The nanobody covered a patch of the bacterial protein TusB made up of one side of a helix near the C-terminus, the neighbouring strands and the loops around them. Every structure and every effect on binding described here was predicted by computation, not measured.

Target sequence: MTLHLVTASPFSSPALEQCLAQLGDKDGILLLEDGVYALNAPSWQRRLNALNQPVYVLQSDCLARGMGESPALFHSVDMASVVELTLEYNNSLTWT

Starting nanobody: QVQLVESGGGLVQAGGSLRLSCAASESISSFKTMGWFRQAPGPEREFVATIWIGSGSTYYRNSVKGRFTISRDNAKNTVYLQMNNMKPEDTAVYYCAAANRLAVMFEEDYDYWGQGTQVTVSS

Predicted starting complex, target first:
């Protein structure tokens, strides 16, 4: 069980594509920092919504970038929840 | 000894609505996550919806998004599943479940289960 931290925008980095190529069945994805910009692309929303793995979105990074609340298919999380998630997964990988 | 009891199942016409309830024998704030699964004839329970009890954050199976709403009432120790615009493929036994962690998606991630309530959608 790996938690994948995607910190870079899909508009400027292959980070999210590379993450999806390595995504295991019991893994999770956390969008944070510029990674939250994936939610501004309908094509990325559709790809993420098609996943069986949970997608988490750090709410404070969305708010800092002037974005609204994430869609219901993505867990909107605060930093306390991020800490708990990192403890619940066996390891984490950061994609930049 | 945690007990979860589902109620509200029954027969409904396609396009209709049902509300399921899951009453817990202890405060639901003692759990991190509660959720609903369903089992049609076949080998596996499928995930339907989850709610993180502390934050109220929800997550839905894609096929029920916009039709189903999970909610909680901490004072009544109850989690609800409001099911609108129901379809024949929603026919299943619905199970309430609870876990003491946030990272849940599969049935093996949940520690406590109800006995299930039958929901049947006729066309």
């Amino acid at each position: 069980m790996t938690l994948h931290l995607v910190t870079a925008s899909p508009f400027s980095s292959p980070a999210l594509e590379q993450c999806l190529a390595q995504l295991g069945d019991k893994d999770g994805i956390l969008l944070l920092e510029d990674g939250v910009y994936a939610l501004n692309a309908p094509s990325w929303q559709r790809r993420l919504n098609a996943l069986n793995q949970p997608v988490y979105v750090l709410q404070s990074d969305c708010l800092a970038r002037g974005m609204g609340e994430s869609p219901a298919l993505f867990h909107s999380v605060d930093m306390a929840s991020v800490v708990e998630l990192t403890l619940e997964y066996n390891n984490s990988l950061t994609w930049t | 000894q945690v007990q979860l009891v589902e109620s509200g199942g029954g027969l409904v016409q396609a396009g209709g609505s049902l509300r399921l309830s899951c009453a817990a024998s202890e405060s639901i704030s003692s759990f991190k996550t509660m959720g609903w699964f369903r089992q049609a004839p076949g080998p596996e329970r499928e995930f339907v919806a989850t709610i993180w009890i502390g934050s109220g954050s929800t997550y839905y199976r894609n096929s029920v998004k916009g039709r189903f709403t999970i909610s909680r009432d901490n004072a009544k120790n109850t989690v609800y599943l409001q099911m609108n615009n129901m379809k024949p493929e929603d026919t299943a036994v619905y199970y309430c479940a609870a876990a003491n962690r946030l990272a849940v998606m599969f049935e093996e991630d949940y520690d406590y289960w109800g006995q299930g309530t039958q929901v049947t959608v006729s066309s």

Numbering runs sequentially along each chain, without an antibody scheme. At the start, the binder's CDR2 lay against target Y56 and L73 to V77, CDR1 and CDR3 met the helix around E84 and E88, and CDR3 also reached K26 and P54. Each candidate was built on the incumbent, the best design so far, and compared with it.

The first candidate, Y59F, removed the hydroxyl from a CDR2 tyrosine that rested on target L73, F74 and H75. Predicted binding was essentially unchanged, and the starting design remained the incumbent. The phenylalanine retained only the H75 contact, suggesting that the hydroxyl contributed little here.

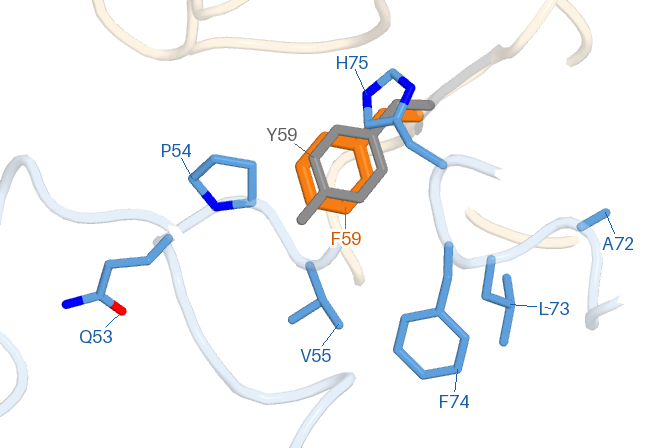
Y59F near target L73, F74 and H75, with the old side chain gray, the new one orange and target residues blue. Each close-up shows one of several predicted models, with close polar atoms joined by dashes; a bond that most other predictions lack is treated as absent in the text.

Y59L replaced the same ring on L73, F74 and H75 with a branched aliphatic group. It came out far behind in the prediction. No reliable pose emerged; since phenylalanine had been tolerated, the flat aromatic face was probably what mattered.

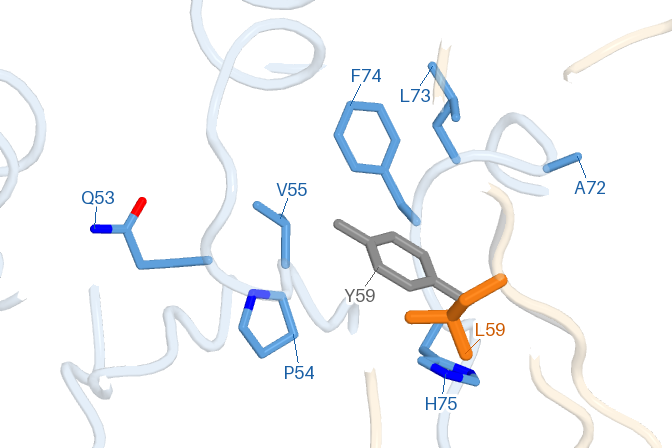
Y59L overlaid on the earlier pose, near target L73, F74 and H75.

W52F shrank the CDR2 tryptophan that spanned target Y56, H75, V77, S81 and L85. The mutation was expected to reduce affinity sharply. The complex could not be placed with confidence, perhaps because a single ring was too small to bridge strands and helix.

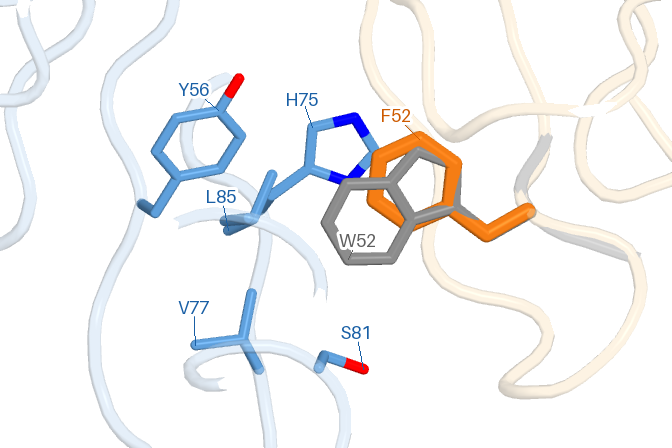
W52F overlaid on the earlier pose, among target Y56, H75, V77, S81 and L85.

In CDR3, L102H altered a leucine that lay against target S81 and E84 while its backbone hydrogen-bonded to E88. This candidate was far inferior by the score. Its pose was uncertain, and a rigid, polar imidazole plausibly fitted the helix surface less well than leucine.

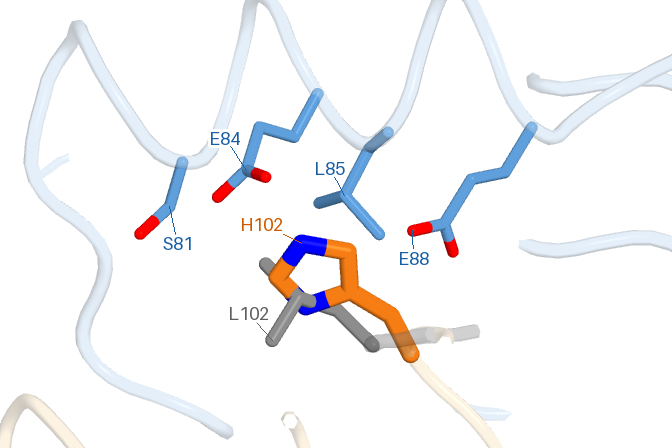
L102H overlaid on the earlier pose, beside target S81, E84, L85 and E88.

S57W enlarged a CDR2 serine that hydrogen-bonded to target H75 and the backbone of S76. It was predicted to diminish binding. No dependable pose was found, and the bulky indole probably could not reproduce the hydroxyl's short-range bonds.

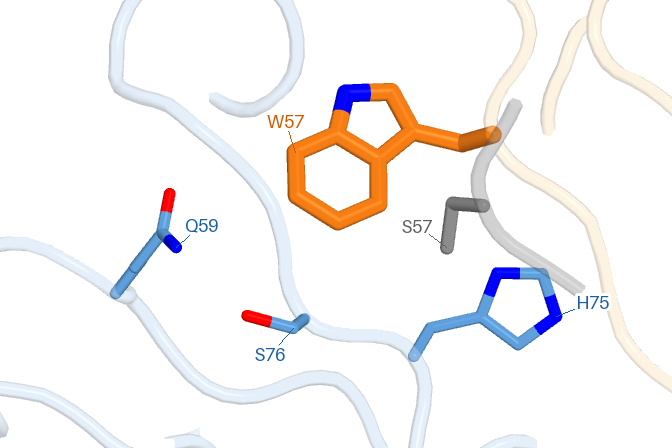
S57W near target Q59, H75 and S76.

W52I and L102N together replaced the tryptophan spanning strands and helix and the leucine on target S81 and E84. The pair fell far behind in the prediction. The binding mode was unresolved; both mutations removed nonpolar surface, but their effects could not be separated.

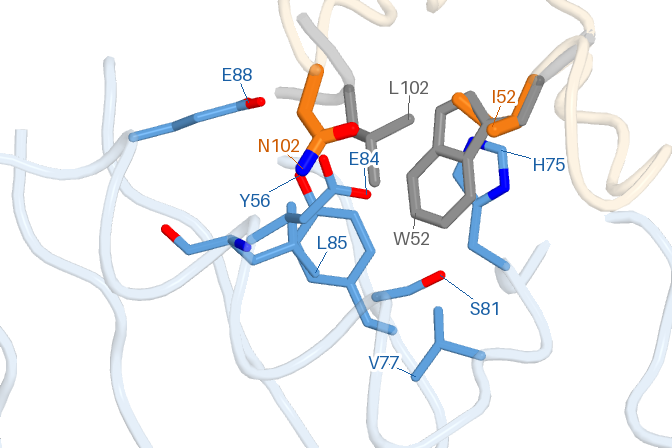
W52I and L102N overlaid on the earlier pose, with target Y56, H75, V77, E84 and L85.

K32H changed the CDR1 lysine that formed a salt bridge with target E84. A large drop in affinity was expected. There was no trustworthy pose to inspect, but histidine, shorter and mostly uncharged at neutral pH, was unlikely to sustain that ion pair.

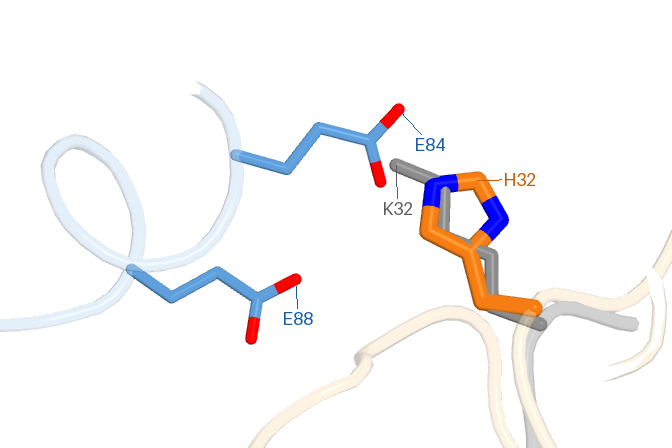
K32H near target E84 and E88.

T50Y lengthened a CDR2 threonine that only grazed target H75. It was predicted to boost binding and became the incumbent. The tyrosine both leaned on H75 and hydrogen-bonded to it, apparently filling space that threonine had left open.

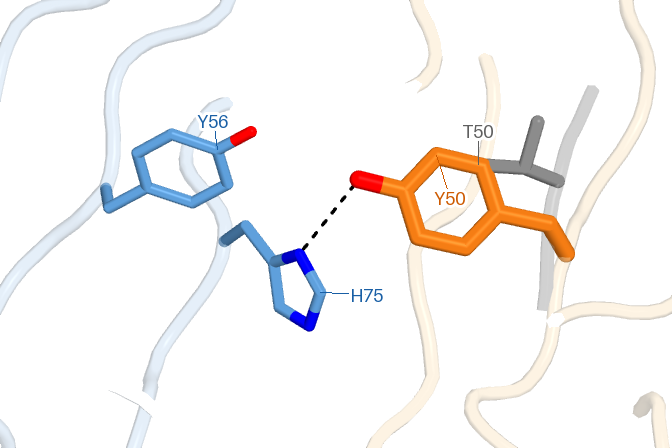
T50Y beside target Y56 and H75.

Y59I removed a ring that now lay on target F74 and H75, with a hydrogen bond to the L73 backbone. The candidate was inferior by the score. Isoleucine touched only H75, and contacts elsewhere were reshuffled, with binder W52 leaving target S81. As with leucine, an aliphatic group seemed a poor substitute for the ring.

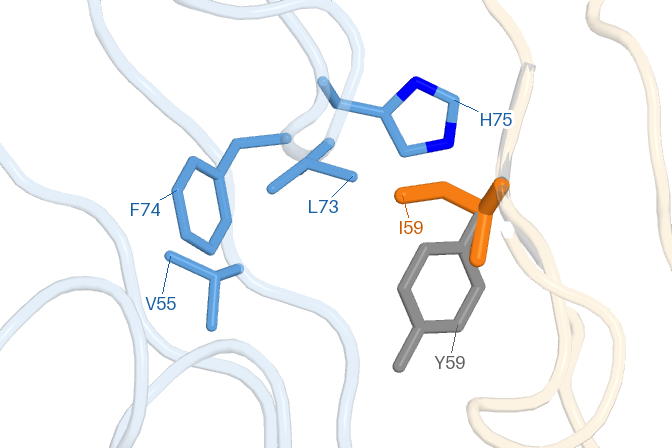
Y59I near target L73, F74 and H75, with the old binder overlaid on the new pose.

S55T added a methyl group to a CDR2 serine with no consistent target contact. It came out level in the prediction and was not kept. Threonine merely brushed target D78 and S81, probably too peripherally to matter.

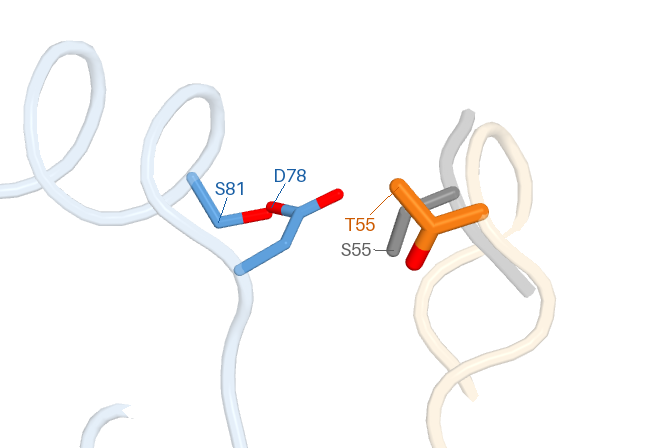
S55T near target D78 and S81.

Y59F returned alongside M105R, changing the tyrosine on target L73 to H75 and a CDR3 methionine that rested on P54. The combination was expected to enhance affinity, and both mutations entered the incumbent. R105 kept the P54 contact and hydrogen-bonded to the backbones of D25 and N52, while F59 moved onto Q53 and P54. Binder framework residues N62 and K65 gained hydrogen bonds to target N49, A50 and N52, although K32 and W52 lost some helix contacts. The earlier neutral result for Y59F pointed toward the arginine, whose guanidinium suits backbone carbonyls, but M105R was never tried alone.

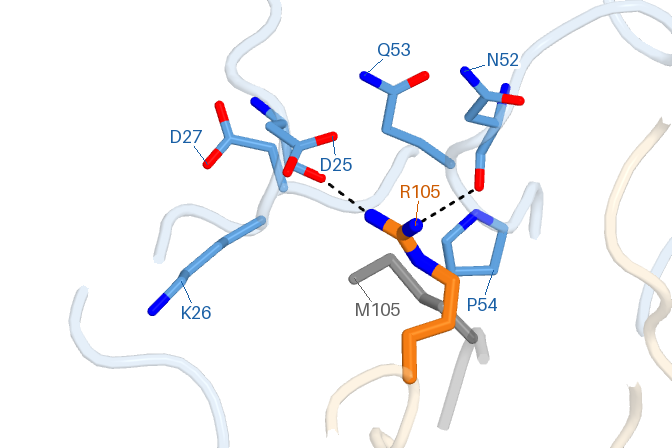
M105R among target D25, K26, N52, Q53 and P54.

Y50N shortened the tyrosine that lay on target H75 and hydrogen-bonded to it. Predicted binding diminished greatly. Asparagine scarcely reached H75, and binder F59 and N62 also lost contacts, suggesting that a polar group needed the ring's length and surface to be useful here.

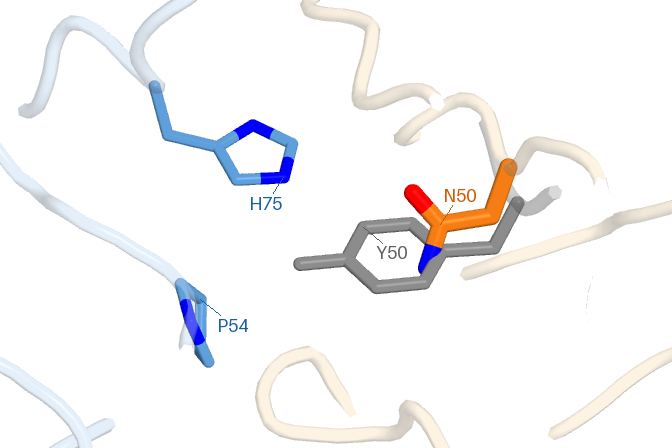
Y50N near target P54 and H75.

S57Y put a ring in place of the serine hydrogen-bonded to target H75. It came out behind in the prediction. Y57 settled on F74 and H75, but the serine's bond disappeared, as did both interactions between binder Y50 and H75. The two tyrosines may have competed for one histidine, though tryptophan's earlier result suggested that bulk was unwelcome even without Y50.

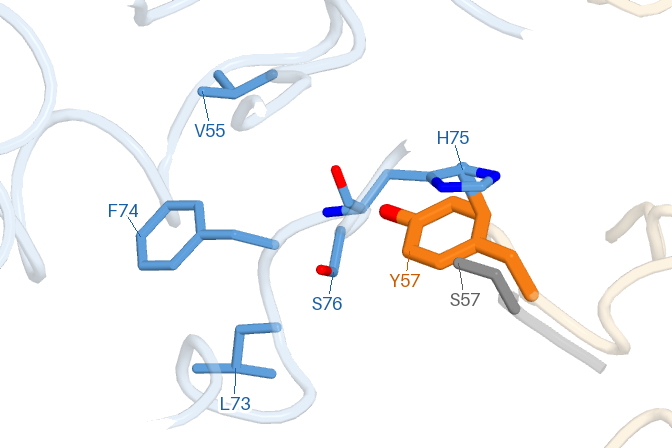
S57Y beside target F74, H75 and S76.

F59Y and L102S restored the hydroxyl to the ring on target Q53 and P54 and shortened the leucine on S81, E84 and L85. The candidate was markedly inferior by the score. Y59 swung back to L73, F74 and H75, the framework bonds to N49, A50 and N52 vanished, and S102 kept only its backbone bond to E88. Either mutation could have contributed.

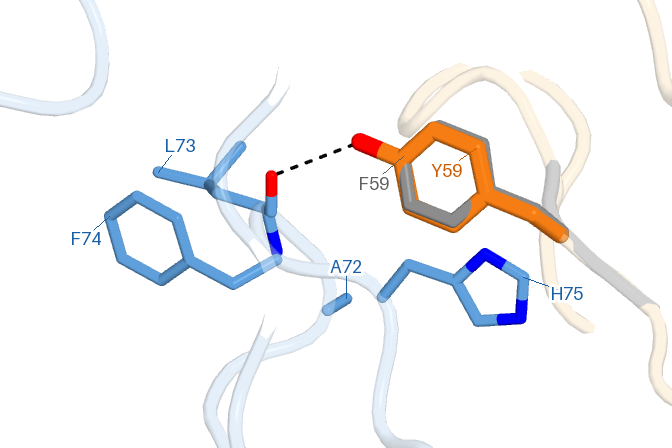
F59Y near target L73, F74 and H75, with the old binder overlaid on the new pose.

Y50S exchanged the tyrosine engaging target H75 for a much smaller hydroxyl-bearing residue. This was expected to reduce affinity severely. Serine made no lasting contact, the pose shifted, and binder W52 and S57 also lost H75. Y50 therefore appeared to steady its neighbours on that histidine.

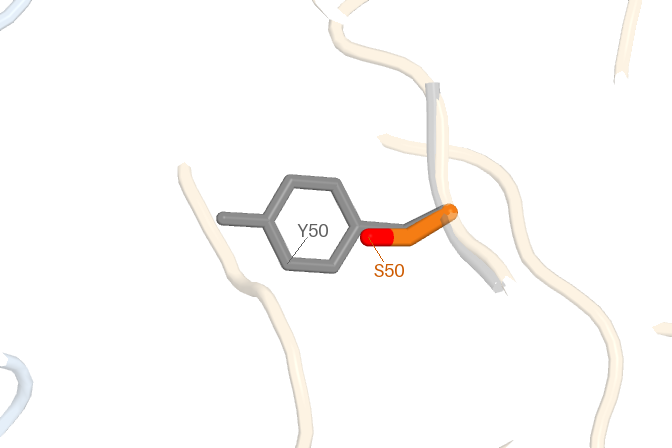
Y50S with the old binder overlaid on the new pose and no target residue close enough to draw.

L102S, applied alone, removed the leucine's contacts with target S81, E84 and L85. It finished far behind in the prediction. Serine retained the backbone bond to E88 and added a hydrogen bond to E84, which evidently did not compensate for the lost nonpolar packing. This mutation could thus account for much of the preceding double mutant's decline.

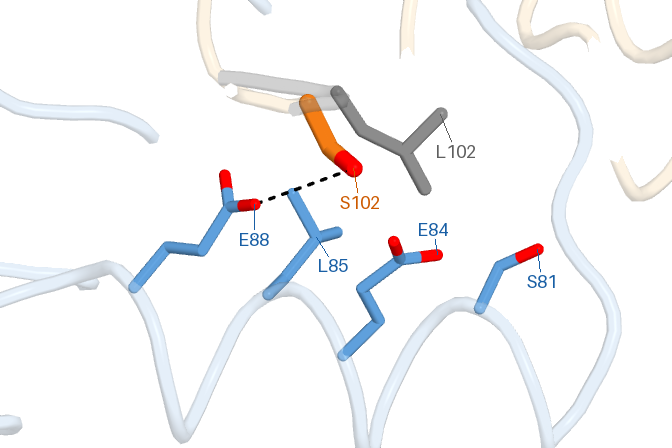
L102S beside target S81, E84, L85 and E88.

R105L replaced the arginine that lay on target P54 and bonded to the D25 and N52 backbones. It was predicted to diminish binding substantially. Leucine only skimmed N52, Q53 and P54, and binder N62 lost its bond to N52. These loops seemed to favor a long hydrogen-bond donor over a hydrophobic group.

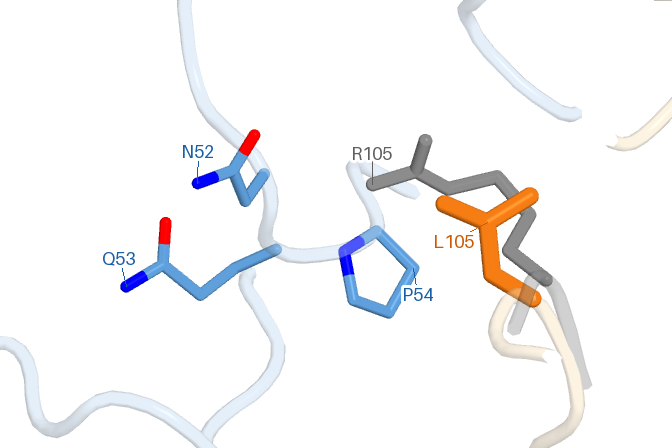
R105L near target N52, Q53 and P54, with the old binder overlaid on the new pose.

A103K extended a CDR3 alanine that touched target Y89 and bonded through its backbone to E88. The candidate was superior by the score and became the incumbent. Lysine preserved both interactions and added packing on M1 and E88. With no salt bridge from it in the model, its long hydrocarbon stem was the likelier source of the gain.

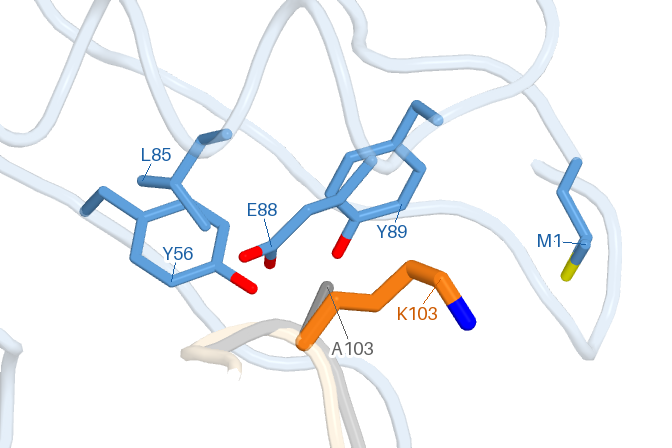
A103K among target M1, L85, E88 and Y89.

That design, carrying T50Y, Y59F, A103K and M105R, was the best overall. It came out far ahead of the start in the prediction, with a confidently modelled interface in which R105 also formed a salt bridge with target D25.

Final nanobody: QVQLVESGGGLVQAGGSLRLSCAASESISSFKTMGWFRQAPGPEREFVAYIWIGSGSTFYRNSVKGRFTISRDNAKNTVYLQMNNMKPEDTAVYYCAAANRLKVRFEEDYDYWGQGTQVTVSS

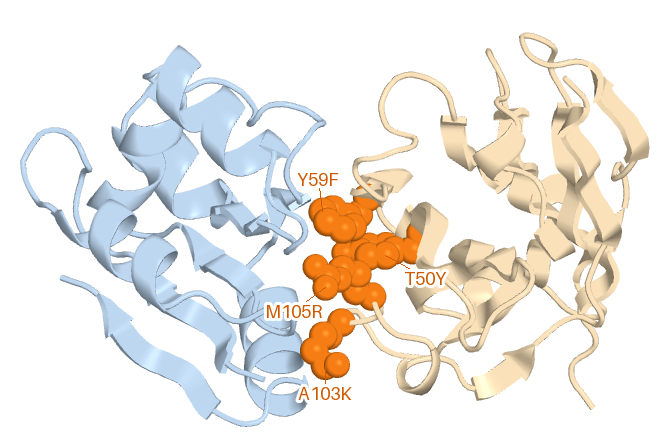
The final complex, with the target pale blue, the binder pale orange and side chains that differ from the start as orange spheres.

The predictions favored surrounding target H75 with a tyrosine at binder position 50, a tryptophan at 52 that also covered Y56 and V77, and a small hydrogen-bonding serine at 57. Position 59 needed an aromatic ring, finally a phenylalanine on Q53 and P54. Along the target's acidic helix, they favored lysine at 32 opposite E84, leucine at 102 for nonpolar packing, and a long side chain such as lysine at 103, with the backbones of 102 and 103 bonded to E88. The loops around D25 and N52 suited arginine at 105. Binder N62, K65 and E108 added polar contacts but were never varied. The changes to avoid were smaller residues at 50 or 52, bulky rings at 57, aliphatic groups at 59, polar replacements at 102, and loss of the long, positively charged side chains at 32 and 105.